The chemical problem at this site on MamB, a magnetosome protein from Magnetospira sp., was one of mixed charges. Acidic and basic side chains lay close together on two helices and their adjoining loops, so a binder's charged group could meet a partner and a like charge at once. All structures and effects described here were computed, not measured.

Target: MGSSHHHHHHSSGLVPRGSHMNDVLVDAYNIAKDSQHVHGVHYIRGRNVGEDVHLDINIYVDADLKVFESDLVADAIRRKIEAEVDHVRDVHVGVTPVRIAA

Starting antibody Fv: VH: QVQLKESGPGLVAPSQSLSITCTVSGFSLSSYAVHWVRQPPGKGLEWLGVIYKNGDTDYNSALMSRVSISKDNSKSQVFLKMKSLQTDDTAMYYCARSETYSSVSRGGMRYWGQGTSVTVSS VL: QAVVTQESALTTSPGETVTLTCRSSTGAVTTSNYANWVQEKPDHLFTGLIGGTSNRFPGVPARFSGSLIGDKAALTITGAQTEDEAIYFCALRIKNEWVFGGGTKLTVL

In silico complex, binder last:
């Protein structure tokens, strides 16, 4: 029993069976940073919903990408997170354009 | 009980194609990734690729033009296809199931098949 | 092409602690490489031991542990047993590929 608001646990007082928040966040971060056309991770947030983690992740992409190209990058990352990461659901991947030197 | 079993042609001529089937039991292919790994005689292991639970793949970049991995979830089968074989493709070929656990989702290769021997010779 | 390097052979005695290491040519090994340790026994009997650097697979004896030591991944066998005589491979995730080391032959005398 007992809820903890340390590092990666929920703030709601719920204690889901087998918390996966830290592992999900780390794995999703690594997938995103290693993906083609990604120039860094702007932020990553998770929330516990039952046994699962709902993810909101934002990546930096080259400002010169067309809108449809950045959508393809985001969708590819979403698919890869869903394919590789257990205990994740409702993955949202947003983009933030940045200017690439050189 | 988790089991994987490879079945392949044994002997293949150079320049021809290889097809190996990994038949699995004790788990669902919709829940786990399956890797392909080979070991040439007297040598170490070489990772060939992986098929994820959703059917997406990653390949060894040195071989990706020649290697294709697919599966049939309903038949509990994973397929390795490899074209343009050379004699240095002679090896034991293994399939291996990923592990899923709470601390790491990029699981390594926990359960391995017994392997199937493939010799590429004229 | 990344190269993963392991000791070619190590010898230990029953009850001793031995550590096997795993180095990457691309730089320091970190948790982002998800180091995986696999045991090979005679006749091509492969069994996974550890994934994600330190996570022991269910059923693997507690004497096996994984860690990072300096710039390397490490497999430590605390209180080696004669049945631990085997070849041990590490594999590192580098980008979207797995790269195996050459394997360490462990002899337990």
């Amino acid at each position: 029993m007992g809820s903890s608001h340390h590092h990666h646990h929920h703030s709601s007082g719920l204690v889901p069976r087998g918390s996966h928040m830290n592992d999900v966040l780390v794995d999703a971060y690594n997938i995103a940073k290693d993906s083609q056309h990604v120039h860094g991770v702007h932020y990553i947030r998770g929330r516990n919903v039952g046994e699962d983690v709902h993810l909101d992740i934002n990546i930096y992409v080259d400002a010169d990408l067309k809108v449809f190209e950045s959508d393809l990058v985001a969708d590819a990352i979403r698919r890869k997170i869903e394919a590789e990461v257990d205990h994740v659901r409702d993955v949202h991947v947003g983009v933030t354009p940045v200017r690439i030197a050189a | 009980q988790v089991q994987l079993k490879e079945s392949g042609p044994g002997l293949v001529a150079p320049s021809q194609s290889l097809s190996i089937t990994c038949t699995v039991s004790g788990f669902s292919l919709s829940s786990y990734a399956v890797h392909w790994v080979r070991q040439p005689p007297g040598k170490g292991l070489e990772w060939l690729g992986v098929i994820y639970k959703n059917g997406d793949t990653d390949y060894n970049s040195a071989l990706m033009s020649r290697v294709s991995i697919s599966k049939d979830n309903s038949k509990s089968q994973v397929f390795l296809k490899m074209k343009s074989l050379q004699t240095d493709d002679t090896a034991m070929y293994y399939c291996a199931r990923s592990e899923t656990y709470s601390s790491v989702s990029r699981g390594g290769m926990r359960y391995w098949g017994q392997g199937t021997s493939v010799t590429v010779s004229s | 092409q990344a190269v993963v390097t392991q000791e070619s052979a190590l010898t230990t005695s029953p009850g001793e602690t031995v550590t096997l290491t795993c180095r990457s040519s691309t730089g320091a090994v970190t948790t982002s490489n998800y180091a995986n340790w696999v045991q090979e026994k005679p006749d091509h009997l492969f069994t996974g031991l550890i994934g994600g650097t330190s996570n022991r697979f269910p059923g693997v004896p507690a004497r096996f542990s994984g860690s990072l030591i300096g710039d390397k991944a490490a497999l430590t066998i605390t209180g080696a047993q004669t049945e631990d005589e085997a070849i041990y491979f590490c594999a590192l995730r580098i980008k979207n590929e797995w790269v195996f080391g050459g394997g360490t032959k462990l002899t337990v005398l």

H: and L: mark the binder's heavy and light chains, each numbered sequentially, and unprefixed residues are the target's. Each mutant was compared with the parent, the best design up to then.

## Mutant 1: H:S30T and H:D58W

H:S30 had no steady target contact, while H:D58, in CDR-H2, formed a salt bridge with K80 but sat near the like charge of E84. The mutant was far more likely to bind, by the model, and became the parent.

H:W58 lay against K80, and H:T30 stayed off the target. H:Y52 gained hydrogen bonds to K80 and E84, and L:N96 one to the I31 backbone, though H:K53 lost contact with A83. Tryptophan plausibly removed repulsion while covering the lysine's hydrocarbon stem, but it was not tested alone.

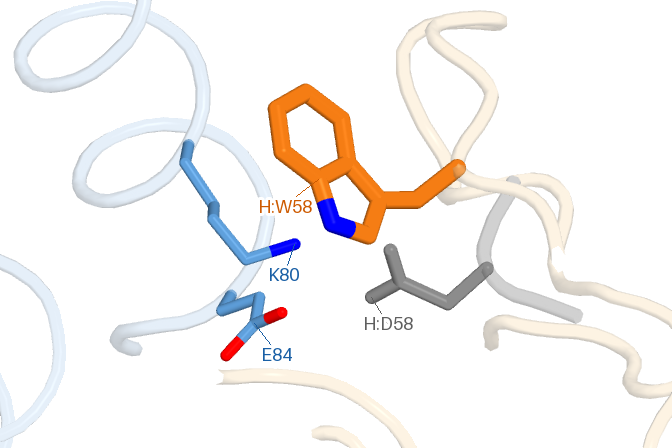
H:D58W beside K80 and E84, with the old side chain gray, the new one orange and target residues blue. Here and below, any dashes link polar atoms that lie close in one sampled model; only those that persist from model to model count as bonds in the text.

## Mutant 2: H:D56Q and L:N96I

H:D56 formed a salt bridge with R79. L:N96, in CDR-L3, hydrogen-bonded to S35 and the I31 backbone and touched D34 and K80. The substitutions were predicted to diminish binding greatly.

The pose shifted, with H:Q56 resting on R79 and A83 and L:I96 touching only K80. Losing the polar contacts at both positions probably outweighed this packing.

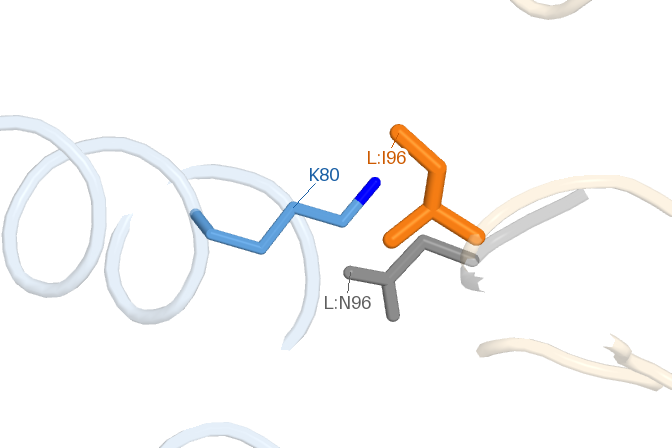
L:N96I near K80, with the old binder laid onto the new pose.

## Mutant 3: H:Y52R and H:V104I

H:Y52 lay against A83 and E84 and hydrogen-bonded to K80 and E84, while H:V104, in CDR-H3, grazed D27. By the model, this mutant was much less likely to bind.

H:R52 paired with E84 but brought positive charge close to K80, a likely penalty. H:I104 touched I31 and E84, and H:R106 gained a salt bridge to D23, but H:W58 lost K80 and L:N96 lost I31 and D34.

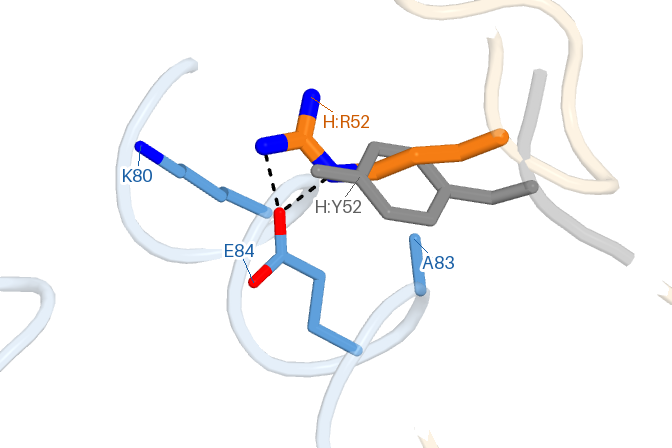
H:Y52R with K80, A83 and E84.

## Mutant 4: H:D56S and L:I94Y

H:D56 paired with R79, whereas L:I94 had no lasting target contact. Changing both was predicted to diminish binding sharply.

No reliable pose emerged. Serine could not keep the salt bridge, although the bulkier tyrosine might also have disturbed CDR-L3.

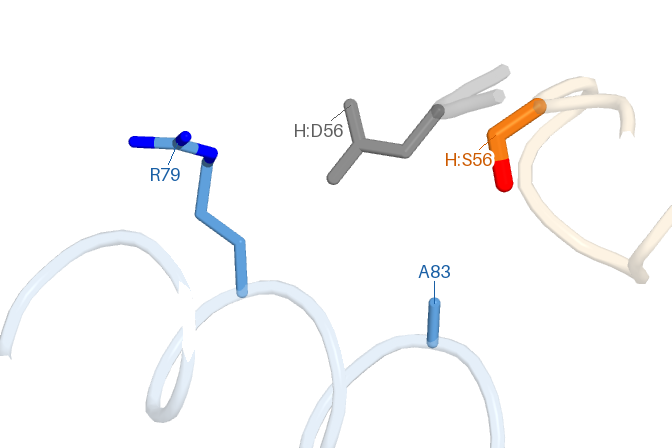
H:D56S near R79 and A83.

## Mutant 5: H:T100S and L:N96D

H:T100 only brushed D86, while L:N96 hydrogen-bonded to I31 and S35 beside D34. The model made binding far less likely.

The binder could not be placed with confidence. Aspartate resembles asparagine in shape, but lacks the amide donor for a backbone carbonyl and might have been repelled by D34.

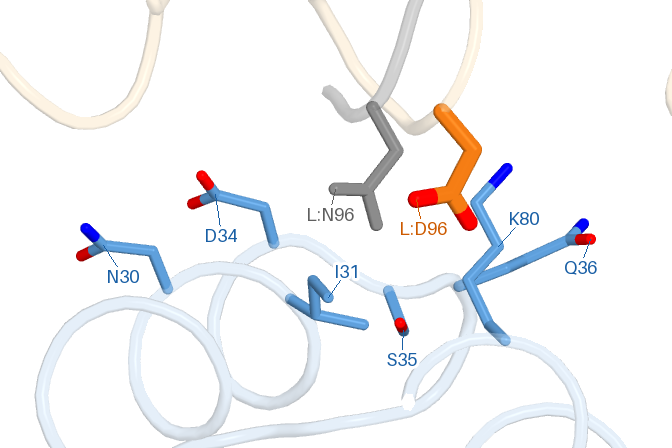
L:N96D among I31, D34, S35 and K80.

## Mutant 6: H:Y52F and H:S102P

H:Y52 hydrogen-bonded to K80 and E84, and the backbone of H:S102 to D86. Together the substitutions were predicted to diminish binding severely.

The pose was uncertain. Phenylalanine lacks the hydroxyl, while proline lacks a backbone NH and constrains a loop, so either could have been responsible.

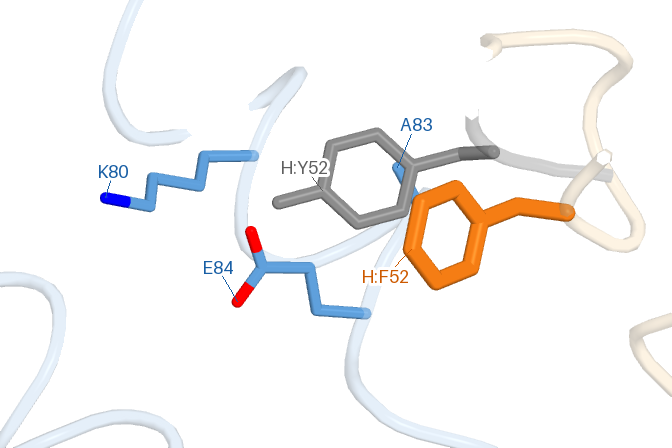
H:Y52F beside K80, A83 and E84.

## Mutant 7: L:S32T and L:K95T

L:S32, in CDR-L1, lightly touched N30 and K33, and L:K95 skimmed D34. The mutant was far less likely to bind, by the model.

It had no dependable pose, and such faint contacts did not explain so large an effect.

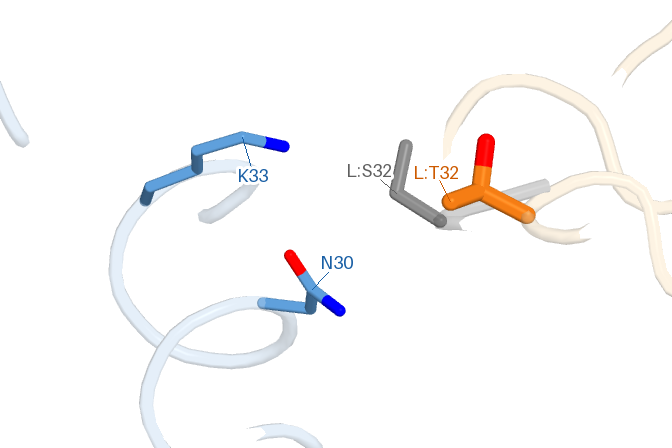
L:S32T near N30 and K33.

## Mutant 8: H:W58S and H:S105G

H:W58 covered K80, while H:S105 made no steady contact. The prediction was for greatly diminished binding.

The model settled on no clear arrangement. Serine offered little surface to K80, and glycine may have loosened CDR-H3.

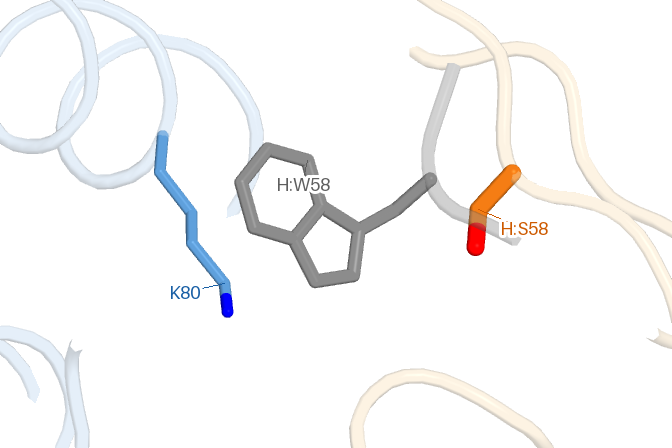
H:W58S next to K80.

## Mutant 9: H:S102Y and L:E97I

H:S102 hydrogen-bonded to D86 through its backbone, and L:E97 had no steady partner. This pair was predicted to boost binding, and the mutant became the parent.

H:Y102 lay against the target histidines H20 and H87, hydrogen-bonded to H20 and made a backbone-to-backbone bond with D86. H:V104 gained a similar bond with E84, and H:R106 a salt bridge with D23. The ring probably helped seat CDR-H3, although L:I97, still off the target, could have contributed indirectly.

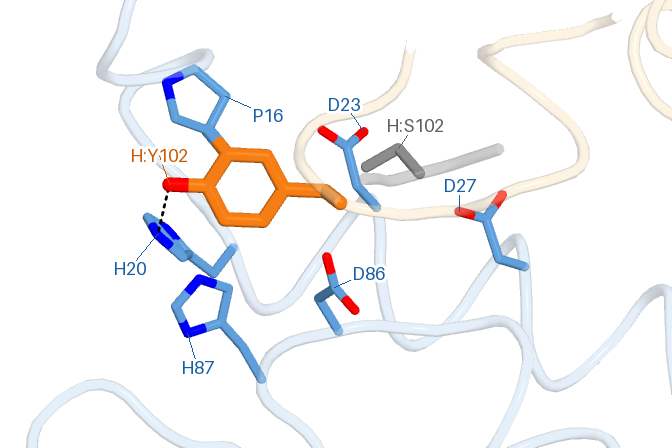
H:S102Y with H20, D23, D86 and H87.

## Mutant 10: H:W58Y and H:V104H

H:W58 rested on K80, while H:V104 touched E84 and bonded to its backbone. Binding became much less likely, by the model.

The pose moved, with H:Y58 still on K80 but H:H104 against V26. Hydrogen bonds from H:Y52 to K80, H:Y102 to D86 and H:S103 to D27 disappeared, suggesting that one or both new rings fitted the original arrangement poorly.

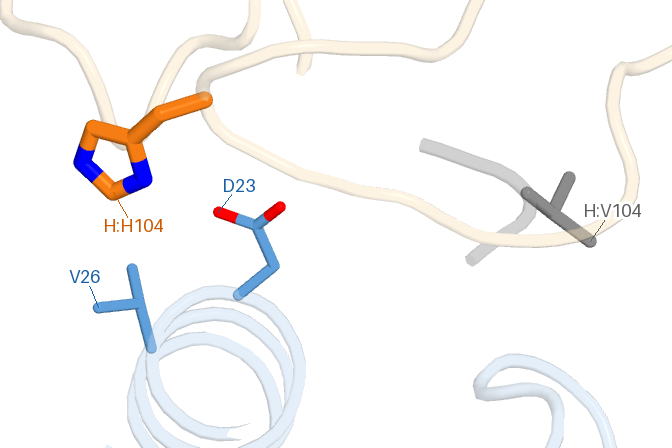
H:V104H near D23 and V26, with the old binder laid onto the new pose.

## Mutant 11: H:Y101H and H:S105K

H:Y101 had no steady contact, and H:S105 just reached E84. The substitutions were predicted to diminish binding by a wide margin.

H:H101 grazed D86, H:K105 touched I31 and hydrogen-bonded to the D27 backbone, and H:Y102 gained a backbone hydrogen bond to D86. These added contacts left the decline unexplained.

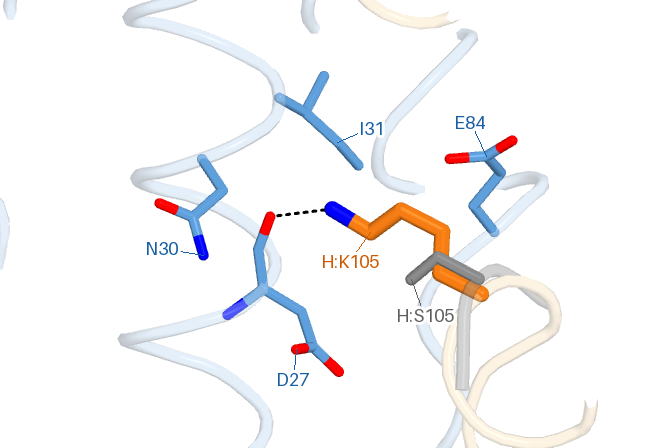
H:S105K among D27, N30, I31 and E84.

## Mutant 12: H:K53N and H:S105R

H:K53 formed a salt bridge with D86, and H:S105 sat at the edge of E84. The model rated the mutant less likely to bind.

H:N53 made no steady contact. H:R105 touched D27 and I31 and formed both a salt bridge and a backbone bond with E84. However, H:Y102 lost its packing with H20 and backbone bond with D86, and H:S103 its bond to D27. The long side chain may have displaced its neighbours, compounding the lost H:K53 bridge.

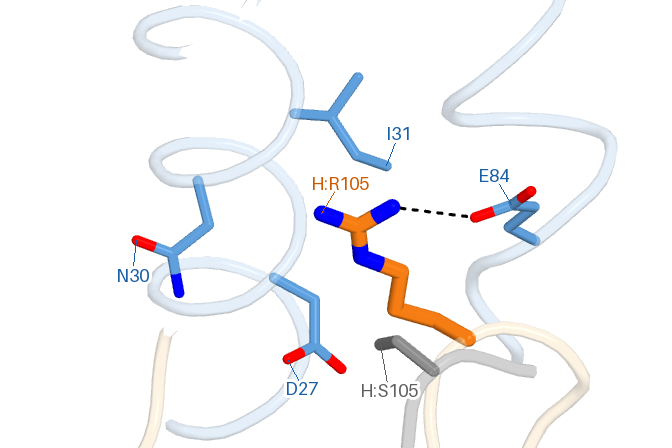
H:S105R among D27, N30, I31 and E84.

## Mutant 13: H:R106F and L:N96R

H:R106 formed salt bridges with D23 and D27, while L:N96 bonded to the I31 backbone and touched D34 and K80. Replacing them was predicted to diminish binding steeply.

No convincing complex resulted. Phenylalanine could not pair with the aspartates, and arginine may have been too long for the asparagine's place.

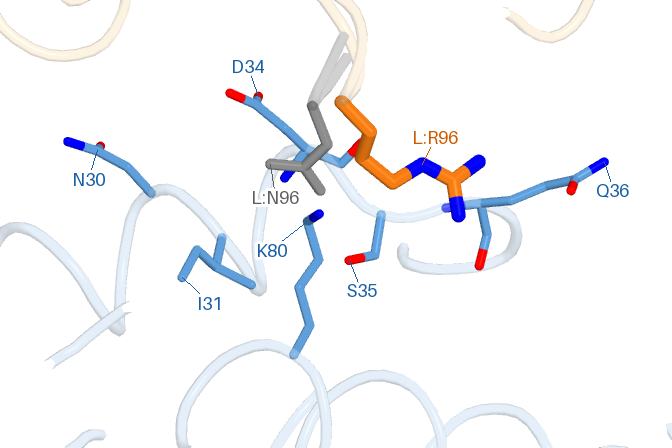
L:N96R near I31, D34 and K80, with the mutant laid onto the parent's pose.

## Mutant 14: H:V104K and L:Y34R

H:V104 contacted E84, and L:Y34 lay against D27 and N30, hydrogen-bonding to both. By the model, the mutant was far less likely to bind.

Its placement was unresolved. Despite the nearby acids, flexible cations apparently could not stand in for the compact valine, the flat ring, or both.

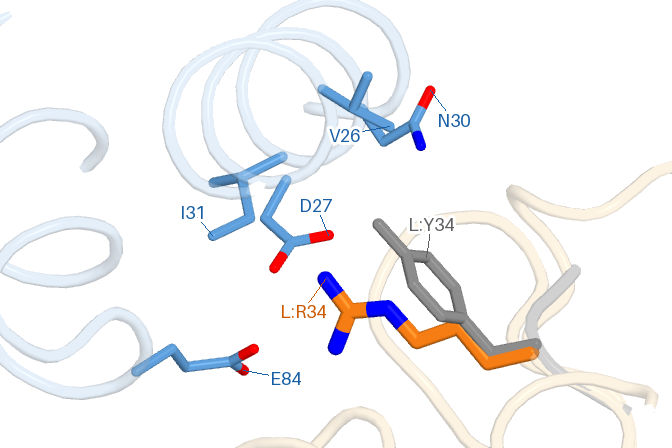
L:Y34R near D27 and N30, with the mutant laid onto the parent's pose.

## Mutant 15: H:Y101F and L:N96Y

H:Y101 had no regular partner, whereas L:N96 met I31, D34 and K80. Predicted binding was again much diminished.

The model found no trustworthy pose. A bulky ring may have broken the bond to I31, though an indirect effect of H:Y101F remained possible.

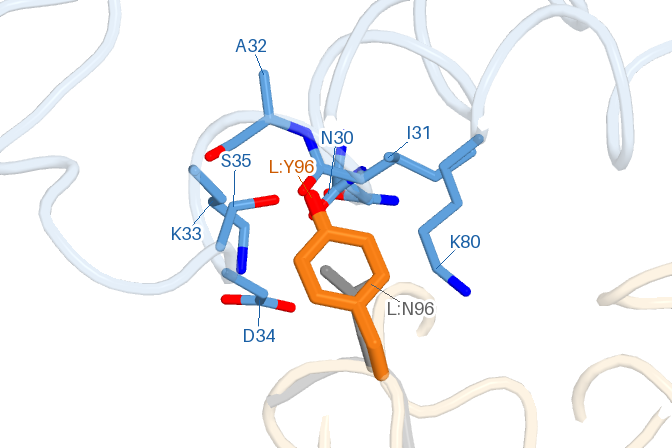
L:N96Y near I31, D34 and K80, with the mutant laid onto the parent's pose.

## Mutant 16: H:Y52K and L:Y34R

H:Y52 hydrogen-bonded to K80 and E84, and L:Y34 to D27 and N30. Exchanging both made binding far less likely, by the model.

No pose was well supported. Each helix lost an aromatic partner, and lysine, like arginine earlier, might have been repelled by K80.

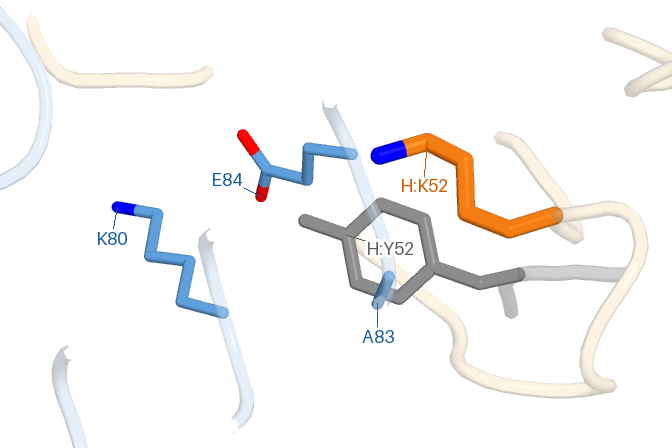
H:Y52K with K80, A83 and E84.

## Mutant 17: H:D56S and H:W58D

In this parent H:D56 only brushed R79 and A83, while H:W58 lay on K80. The pair was predicted to diminish binding strongly.

H:S56 grazed A83. H:D58 regained its original salt bridge with K80 and its closeness to E84, and H:Y52 lost its bond to K80. This mirrored mutant 1, supporting the inference that tryptophan suited the position better than an acid.

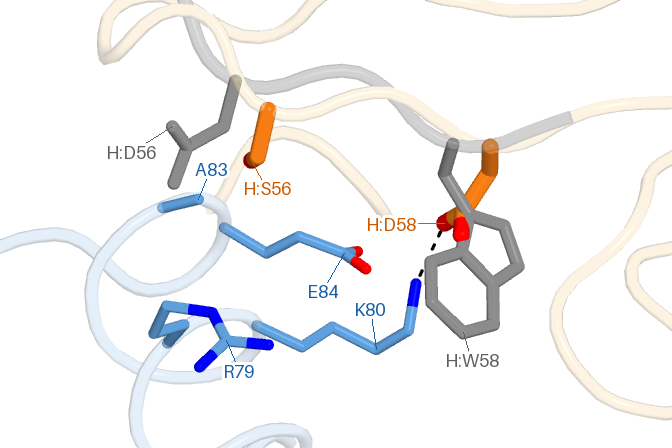
H:W58D and H:D56S with R79, K80, A83 and E84.

## The best design

Mutant 9 was the best overall, carrying H:S30T, H:D58W, H:S102Y and L:E97I. It had a confidently modelled interface and was far more likely to bind than the starting design, by the model.

Final sequence: VH: QVQLKESGPGLVAPSQSLSITCTVSGFSLTSYAVHWVRQPPGKGLEWLGVIYKNGDTWYNSALMSRVSISKDNSKSQVFLKMKSLQTDDTAMYYCARSETYYSVSRGGMRYWGQGTSVTVSS VL: QAVVTQESALTTSPGETVTLTCRSSTGAVTTSNYANWVQEKPDHLFTGLIGGTSNRFPGVPARFSGSLIGDKAALTITGAQTEDEAIYFCALRIKNIWVFGGGTKLTVL

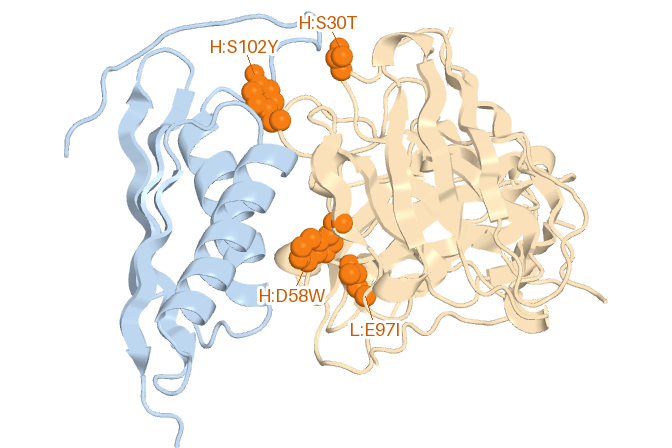
The whole final complex, with the target pale blue, the binder pale orange and side chains that differ from the start as orange spheres.

## What the predictions favored

Around K80, A83 and E84, the predictions favored neutral aromatics: tryptophan at H:58 for packing and tyrosine at H:52 for hydrogen bonds to both charges. Tyrosine also suited L:34, against D27 and N30, and H:102, between H20 and H87. H20 appeared to belong to the purification tag's linker, so native MamB might not offer that contact.

Positive charge fitted at H:R106, facing D23 and D27, and at H:K53, facing D86. L:R93 also paired with E84, despite nearby K80. Small residues at H:103 to H:105 accompanied close approach of CDR-H3 to D27 and the target backbone, and asparagine at L:96 supplied a compact donor for I31.

The predictions disfavored charges at H:52, an acid at H:58, added bulk at H:104 or H:105, and every replacement tried at L:96, L:34 and H:56. Because substitutions always came in pairs, these preferences remained inferences, but new salt bridges repeatedly failed to compensate for lost packing and hydrogen bonds.